Target, an archaeal glutaredoxin family protein: MLSVTIYTKKECHLCLIAKEELEIIRREFHFTLEEVDIEKDAFAYEKFKHQIPIVEVDGEIISSGKVNGKKLKDKLKQGSQLR

Starting antibody Fv, heavy (HC) and light (LC) variable domains: VH: EVQLVESGGGLVQPGGSLRLSCAASGFTISSAIMHWVRQAPGKGLEWVASIMPSLGLTSYADSVKGRFTISADTSKNTAYLQMNSLRAEDTAVYYCARFEYDPNTHGYGFAYWGQGTLVTVSS VL: DIQMTQSPSSLSASVGDRVTITCRASQSVTWGLAWYQQKPGKAPKLLIYSASRLASGVPSRFSGSRSGTDFTLTISSLQPEDFATYYCQQTFSSRFTFGQGTKVEIK

Predicted complex (target, then binder):
């Protein structure tokens, strides 16, 4: 089962939109979803603060600033994660 | 091509001070996160401190916080560990290591290590 | 701090055996997990980074995997030169904590 990670922070409107889009995609595909708050680590914050939300599948970043639904679905189809 | 050379270890009394140096070649430390990792005799690896020289951001293990200071001089391509108020439990081989962050790989791990410098704290 | 708990603390195995070492993180580190090999008197050597990626020059008998917060280092066919202590390390946060180590002894 593929692992999807989203990197976010508090008070991030684009992060809320991205999380909602991931839940819509999750209705069609099986994947684990974890959310990482970049504000909990100063090094992570400085590295990512201008790129969030970041979406990652099995350790590969597939989009930043928004969800790339086509790219995510393509990865999930290759892994046979269709519900 | 990438090399890290530690220096400054030695014998010191409890309560004393010592400064370790890590001279880097084959890369620019401002592009990396530099680390000190220690290993007490017969014990495992313990992360001590890190610095992101480009931003001056630092992080310390609780066991050394307030006593040790990590710093960098990018003009000399060298990282430092200033160790104050030394205790017997600080006795260890101190390694310098490099971490280069790459979002697509979550970093390459600590691929480059120095050979270590021994610090002995003994009365 | 993210605690890294390795098991077992030591093991003995024969040449050719499949060896598995586990490392559990106290909270998610995503894929930010590295494995090291250390021989006496030497600096650690990177084996695996990003939980599953093989470092340059490391034999293909070494592999790593992730299941949630559980990470595994596998040596598919143990060789005499694999006698060493192995460490996991989280590389996700700026506190870069290590597991306590696993000593592998060749019978």
């Amino acid at each position: 089962m593929l692992s999807v990670t989203i990197y976010t922070k508090k008070e991030c409107h684009l992060c809320l939109i991205a999380k909602e889009e991931l839940e819509i995609i999750r209705r069609e595909f099986h994947f684990t979803l974890e959310e990482v708050d970049i504000e909990k680590d100063a090094f992570a914050y400085e590295k990512f603060k201008h790129q969030i939300p970041i979406v990652e599948v099995d350790g590969e970043i597939i989009s930043s600033g928004k969800v790339n639904g086509k790219k995510l679905k393509d990865k999930l189809k290759q892994g046979s994660q269709l519900r | 091509e990438v090399q890290l050379v530690e220096s400054g270890g030695g014998l010191v009394q409890p309560g004393g001070s010592l400064r370790l140096s890590c001279a880097a070649s084959g890369f620019t430390i401002s592009s990396a996160i530099m680390h000190w990792v220690r290993q007490a005799p017969g014990k495992g690896l313990e992360w001590v401190a890190s610095i992101m020289p480009s931003l001056g951001l630092t992080s310390y293990a609780d066991s050394v916080k307030g006593r040790f200071t990590i710093s960098a001089d990018t003009s000399k391509n060298t990282a430092y560990l200033q160790m104050n108020s030394l205790r017997a439990e600080d006795t260890a081989v101190y390694y310098c290591a490099r971490f280069e962050y790459d979002p697509n790989t979550h970093g390459y791990g600590f691929a480059y290590w120095g050979q270590g410098t021994l610090v002995t704290v003994s009365s | 701090d993210i605690q890294m708990t390795q098991s077992p603390s030591s093991l003995s195995a024969s040449v050719g055996d499949r060896v598995t070492i586990t490392c559990r993180a106290s909270q998610s580190v995503t894929w930010g997990l590295a494995w090291y090999q250390q021989k006496p008197g030497k600096a650690p050597k990177l084996l695996i980074y990003s939980a599953s990626r093989l470092a340059s020059g490391v034999p293909s008998r070494f592999s790593g995997s992730r299941s949630g917060t559980d990470f595994t280092l596998t040596i598919s066919s143990l060789q005499p030169e694999d006698f060493a202590t192995y460490y996991c390390q989280q590389t996700f946060s700026s506190r870069f904590t290590f597991g306590q180590g696993t000593k592998v002894e060749i019978k």

The site spanned a helical stretch of the target (A42 to F48), neighboring strands bearing Y7, E34, V36, E56 and I61, and loop residues D41, D58 and G59. The HC mainly faced the helix, and the LC mainly faced the strands and loops.

All structures and effects on binding were computed, not measured. Residues were numbered sequentially along each chain, and those without an HC or LC label belong to the target. Each step was compared with the template, the best design up to that point.

## Step 1: LC S94T

LC S94, in CDR-L3, hydrogen-bonded to D41 through both backbone and side chain and packed against F43. Substitution with threonine decreased predicted affinity. The variant could not be placed reliably on the target. Threonine retains a hydroxyl, so its extra methyl may have crowded the position.

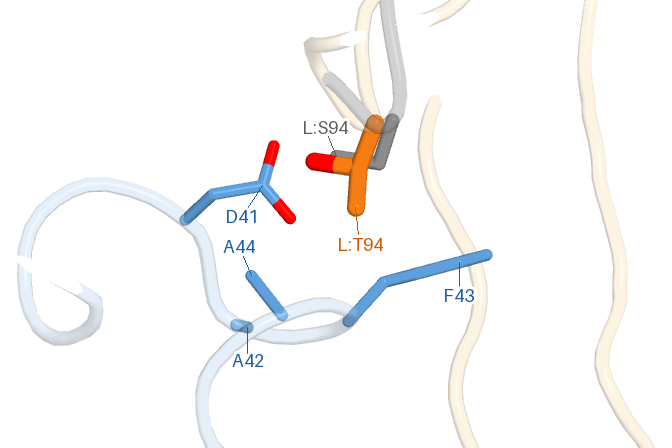
LC S94T overlaid on the template pose near D41, A42, F43 and A44, with the old side chain gray, the new one orange and target residues blue. Here and below, any dashes link polar atoms that lie close in one sampled model; the text goes by what most predictions agree on, which may be fewer bonds.

## Step 2: HC S50D + P103Y

HC S50 (CDR-H2) grazed F43, and HC P103 (CDR-H3) grazed I61. Predicted affinity fell when both were replaced, and the binding pose was uncertain. A carboxylate beside a phenyl ring could be unfavorable, but the two substitutions were not separated.

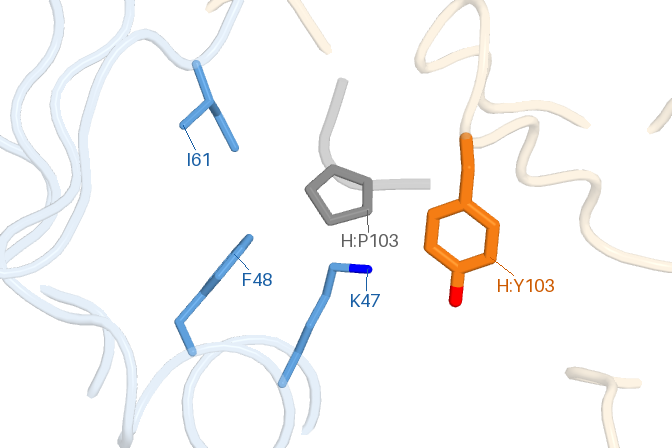
HC P103Y overlaid on the template pose near K47, F48 and I61.

## Step 3: LC S93T

LC S93, in CDR-L3, made only marginal contact with D41. The threonine variant showed a decrease in predicted affinity. No dependable pose emerged, and the original contact was too faint to explain the loss.

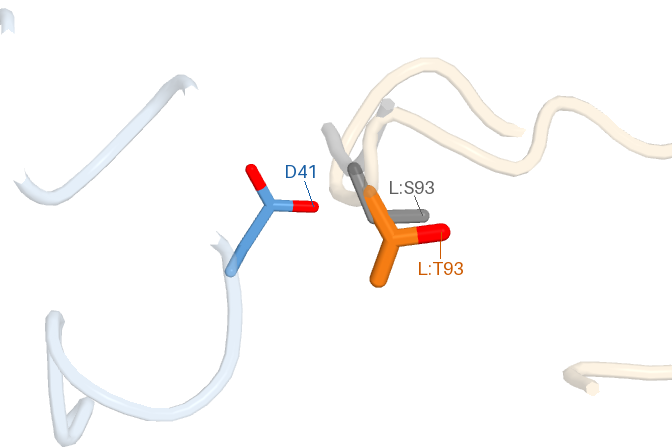
LC S93T overlaid on the template pose near D41.

## Step 4: LC S94R

Arginine replaced the serine that bonded to D41 and lay against F43. Predicted affinity decreased, with no well-defined pose. Although arginine could in principle pair with D41, it was probably too long for a spot where serine bonded at close range.

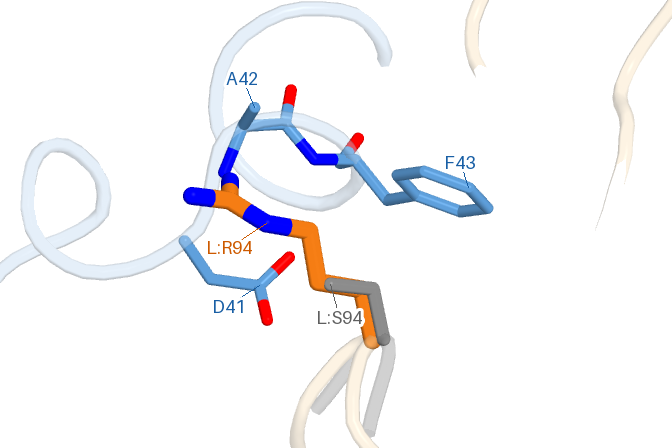
LC S94R overlaid on the template pose near D41, A42 and F43.

## Step 5: LC S94D

The same serine, partner to D41 and F43, was changed to aspartate. This lowered predicted affinity and left the pose unresolved. Repulsion from D41 was plausible, but neutral, positive and negative replacements had all fared worse, suggesting a need for serine's small size and bonding geometry.

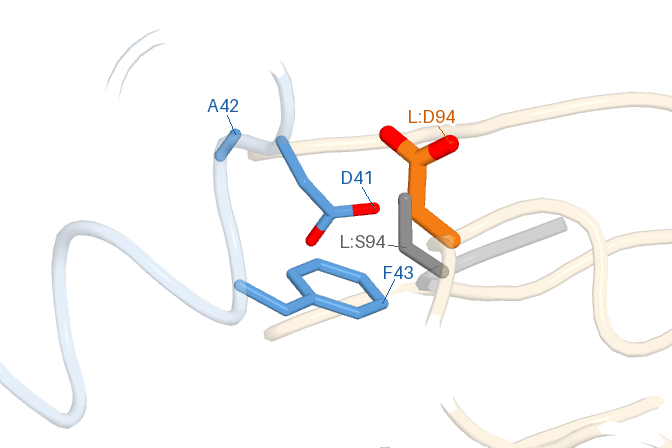
LC S94D near D41, A42 and F43.

## Step 6: HC P103F

HC P103, which just reached I61, was substituted alone. Predicted affinity was essentially unchanged, and the template was retained. The new ring packed against F48, Q51, I54 and I61, so an aromatic residue fitted here, although the added contact may have been offset by losing proline's rigidity.

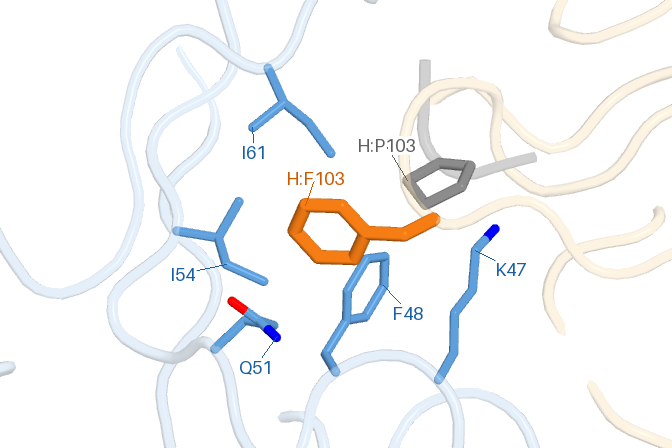
HC P103F near K47, F48, Q51, I54 and I61.

## Step 7: LC G32R + S52K

Neither LC G32 (CDR-L1) nor LC S52 (CDR-L2) had a consistent target contact. Together, the substitutions increased predicted affinity, and the variant became the template.

LC R32 hydrogen-bonded to Y7 and formed a salt bridge with E56, while LC K52 packed and paired with D58. CDR-H3 also adjusted: HC H106 exchanged E56 for F48 and I61, HC N104 gained a backbone hydrogen bond with I61, and HC Y101 left F48. Long, positive side chains likely suited this acidic patch, though their individual shares were unknown.

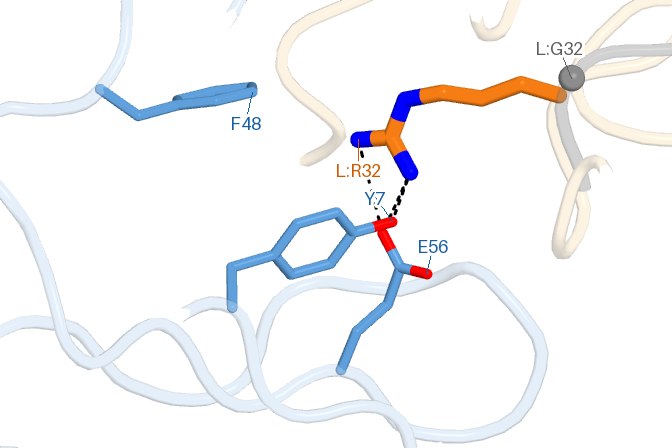
LC G32R near Y7, F48 and E56.

## Step 8: HC I33S + S50W

HC I33 (CDR-H1) and HC S50 both packed against F43 in the template. Shrinking the first and enlarging the second caused a large decrease in predicted affinity, and no reliable pose was obtained. Lost hydrophobic contact, crowding by tryptophan or both could have disrupted the pocket around F43.

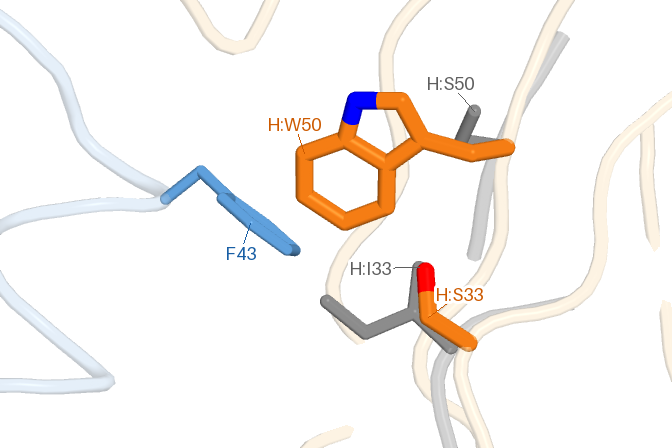
HC I33S + S50W near F43.

## Step 9: HC D102P

HC D102, in CDR-H3, had no persistent contact with the target. With proline there, predicted affinity increased sharply, and the substitution was carried forward.

The proline made no stable contact in this comparison either, and the only addition was HC L57 packing on A42. Contacts therefore explained little. Proline may have stiffened the loop in a suitable shape, and removing a negative charge may have helped against an acidic site.

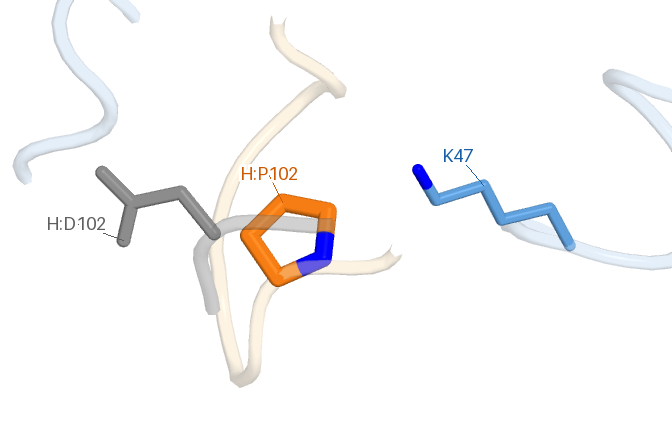
HC D102P near K47.

## Step 10: LC R32S

LC R32 packed on and hydrogen-bonded to Y7 and paired with E56. Shortening it to serine produced a steep drop in predicted affinity.

The serine held no lasting contact. LC T30 gained a hydrogen bond to Y7, but the LC W31 bond to S3 and the LC R53 salt bridge with E60 disappeared. This single substitution indicated that the arginine mattered, probably both directly and by positioning its neighbors.

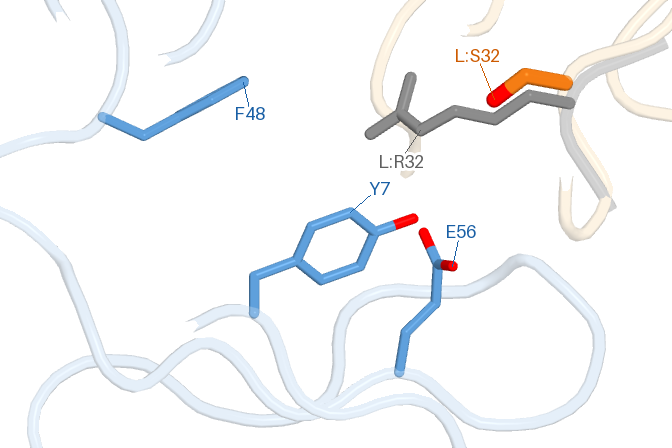
LC R32S near Y7, F48 and E56.

## Step 11: HC S59Y

HC S59, in CDR-H2, rested against F43. Tyrosine left predicted affinity about the same and was not kept. It packed on A42 and F43 and hydrogen-bonded to the A42 backbone, while HC Y101 gained contacts with F43 and the A44 backbone. However, LC R32 lost its salt bridge with E56, which may have cancelled these gains.

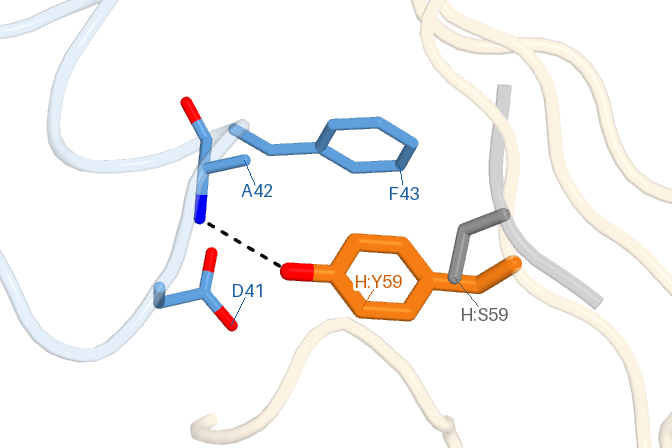
HC S59Y near D41, A42 and F43.

## Step 12: LC T30G

In the current template, LC T30 (CDR-L1) only brushed T5, Y7, E34 and V36. Removing its side chain decreased predicted affinity substantially. Glycine kept just a faint contact with E34. The loss exceeded what such light contacts suggested, perhaps because glycine both left a gap and loosened the loop.

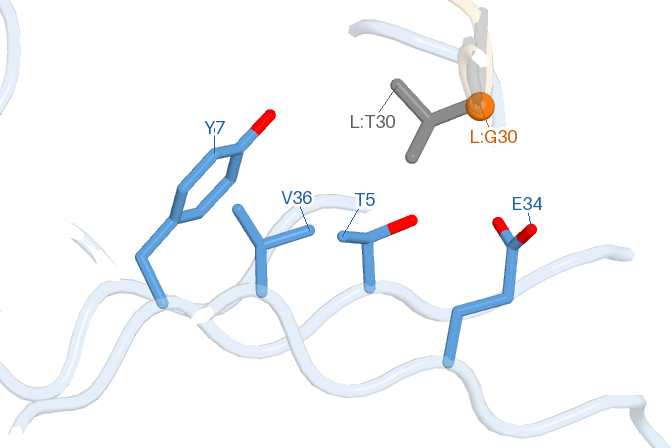
LC T30G near T5, Y7, E34 and V36.

## Step 13: LC T30V

The same threonine, loosely touching those strand residues, was exchanged for valine. An increase in predicted affinity followed, and this variant became the template. LC V30 packed against T5, E34 and V36. Valine has a methyl in place of threonine's hydroxyl, so together with the glycine result this suggested a preference for a branched, nonpolar side chain.

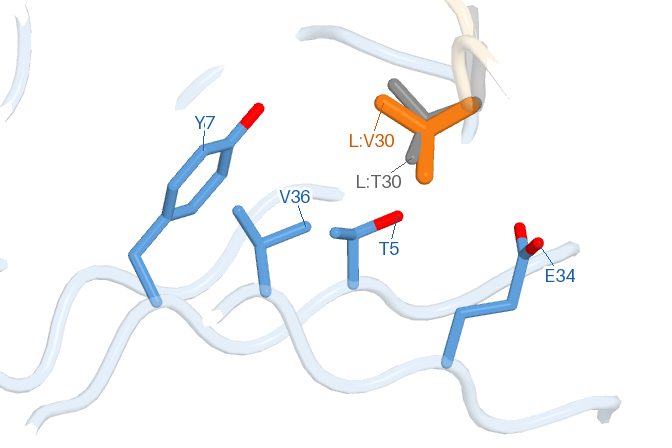
LC T30V near T5, Y7, E34 and V36.

## Step 14: LC W31N

LC W31, in CDR-L1, hydrogen-bonded to S3 and lay across S3, D58 and G59. Asparagine reduced predicted affinity. It only skimmed S3, T5, D58 and G59, and the hydrogen bond was lost. The small amide apparently could not match the reach and flat surface of the indole.

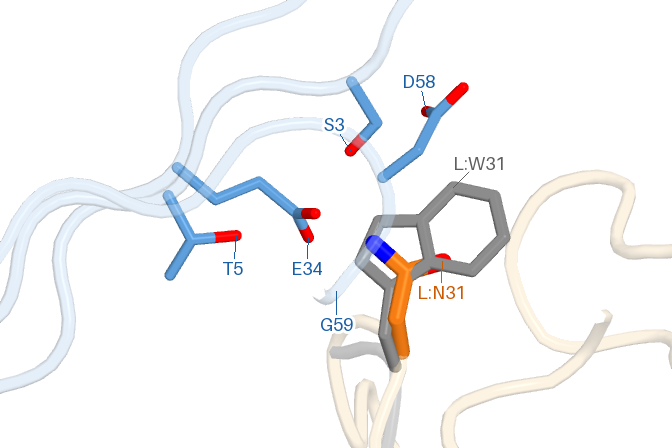
LC W31N near S3, T5, E34, D58 and G59.

## Step 15: LC S93T

The substitution from step 3 was repeated on the current template, where LC S93 still grazed D41. This time predicted affinity did not change appreciably, and serine was retained. Threonine made the same marginal contact. The improved interface may have tolerated a change that the starting design could not.

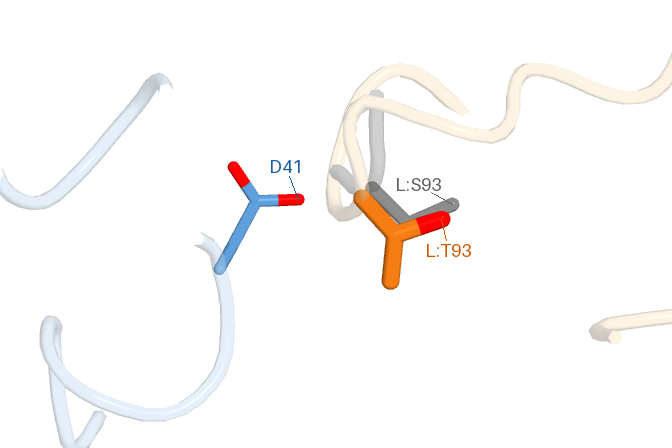
LC S93T near D41.

## Step 16: HC N104T

HC N104, in CDR-H3, no longer held a regular target contact. Threonine neither increased nor decreased predicted affinity noticeably, so the template stood. It also stayed clear of the target, consistent with a side chain contributing little to the interface.

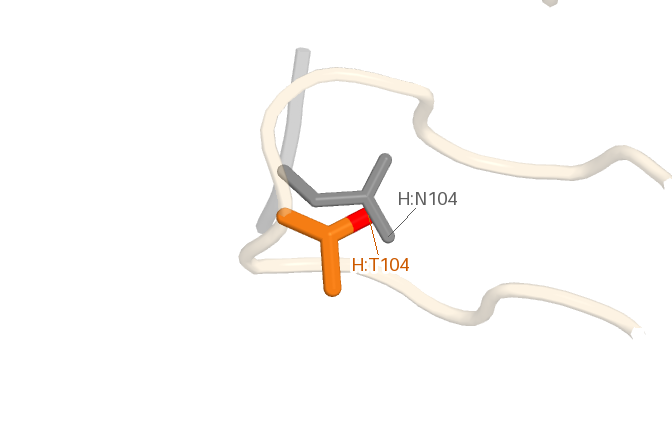
HC N104T, with no target residue near enough to be drawn.

## Final design and target preferences

Best design overall: VH: EVQLVESGGGLVQPGGSLRLSCAASGFTISSAIMHWVRQAPGKGLEWVASIMPSLGLTSYADSVKGRFTISADTSKNTAYLQMNSLRAEDTAVYYCARFEYPPNTHGYGFAYWGQGTLVTVSS VL: DIQMTQSPSSLSASVGDRVTITCRASQSVVWRLAWYQQKPGKAPKLLIYSAKRLASGVPSRFSGSRSGTDFTLTISSLQPEDFATYYCQQTFSSRFTFGQGTKVEIK

It carried HC D102P and LC T30V + G32R + S52K, with far higher predicted affinity than the start and a confidently modelled interface. In this model HC P102 packed on I61. LC R32 retained its contacts with Y7, but its salt bridge with E56 was absent, and HC Y108 hydrogen-bonded to E56.

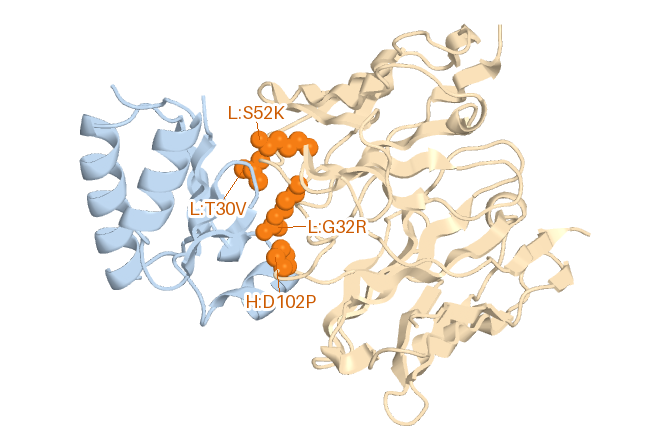
The final complex, with the target pale blue, the binder pale orange and side chains differing from the start as orange spheres.

On the helical side, the predictions favored keeping F43 enclosed by hydrophobic HC I33, M52, L57 and Y101 alongside small HC S50 and S59. They favored serine at LC 94 against D41, and proline over aspartate at HC 102.

Across the strands and loops, they favored valine at LC 30 over T5 and V36, a broad aromatic at LC 31 against S3 and G59, and arginine at LC 32 reaching Y7. The acidic D58, E60 and E34 were matched by basic LC K52, R53 and framework R66, although these were not tested individually.

The predictions argued against enlarging LC S94, shortening LC 30, 31 or 32, and either paired substitution involving HC S50. Larger aromatics at HC 59 or 103 added contacts without increasing predicted affinity.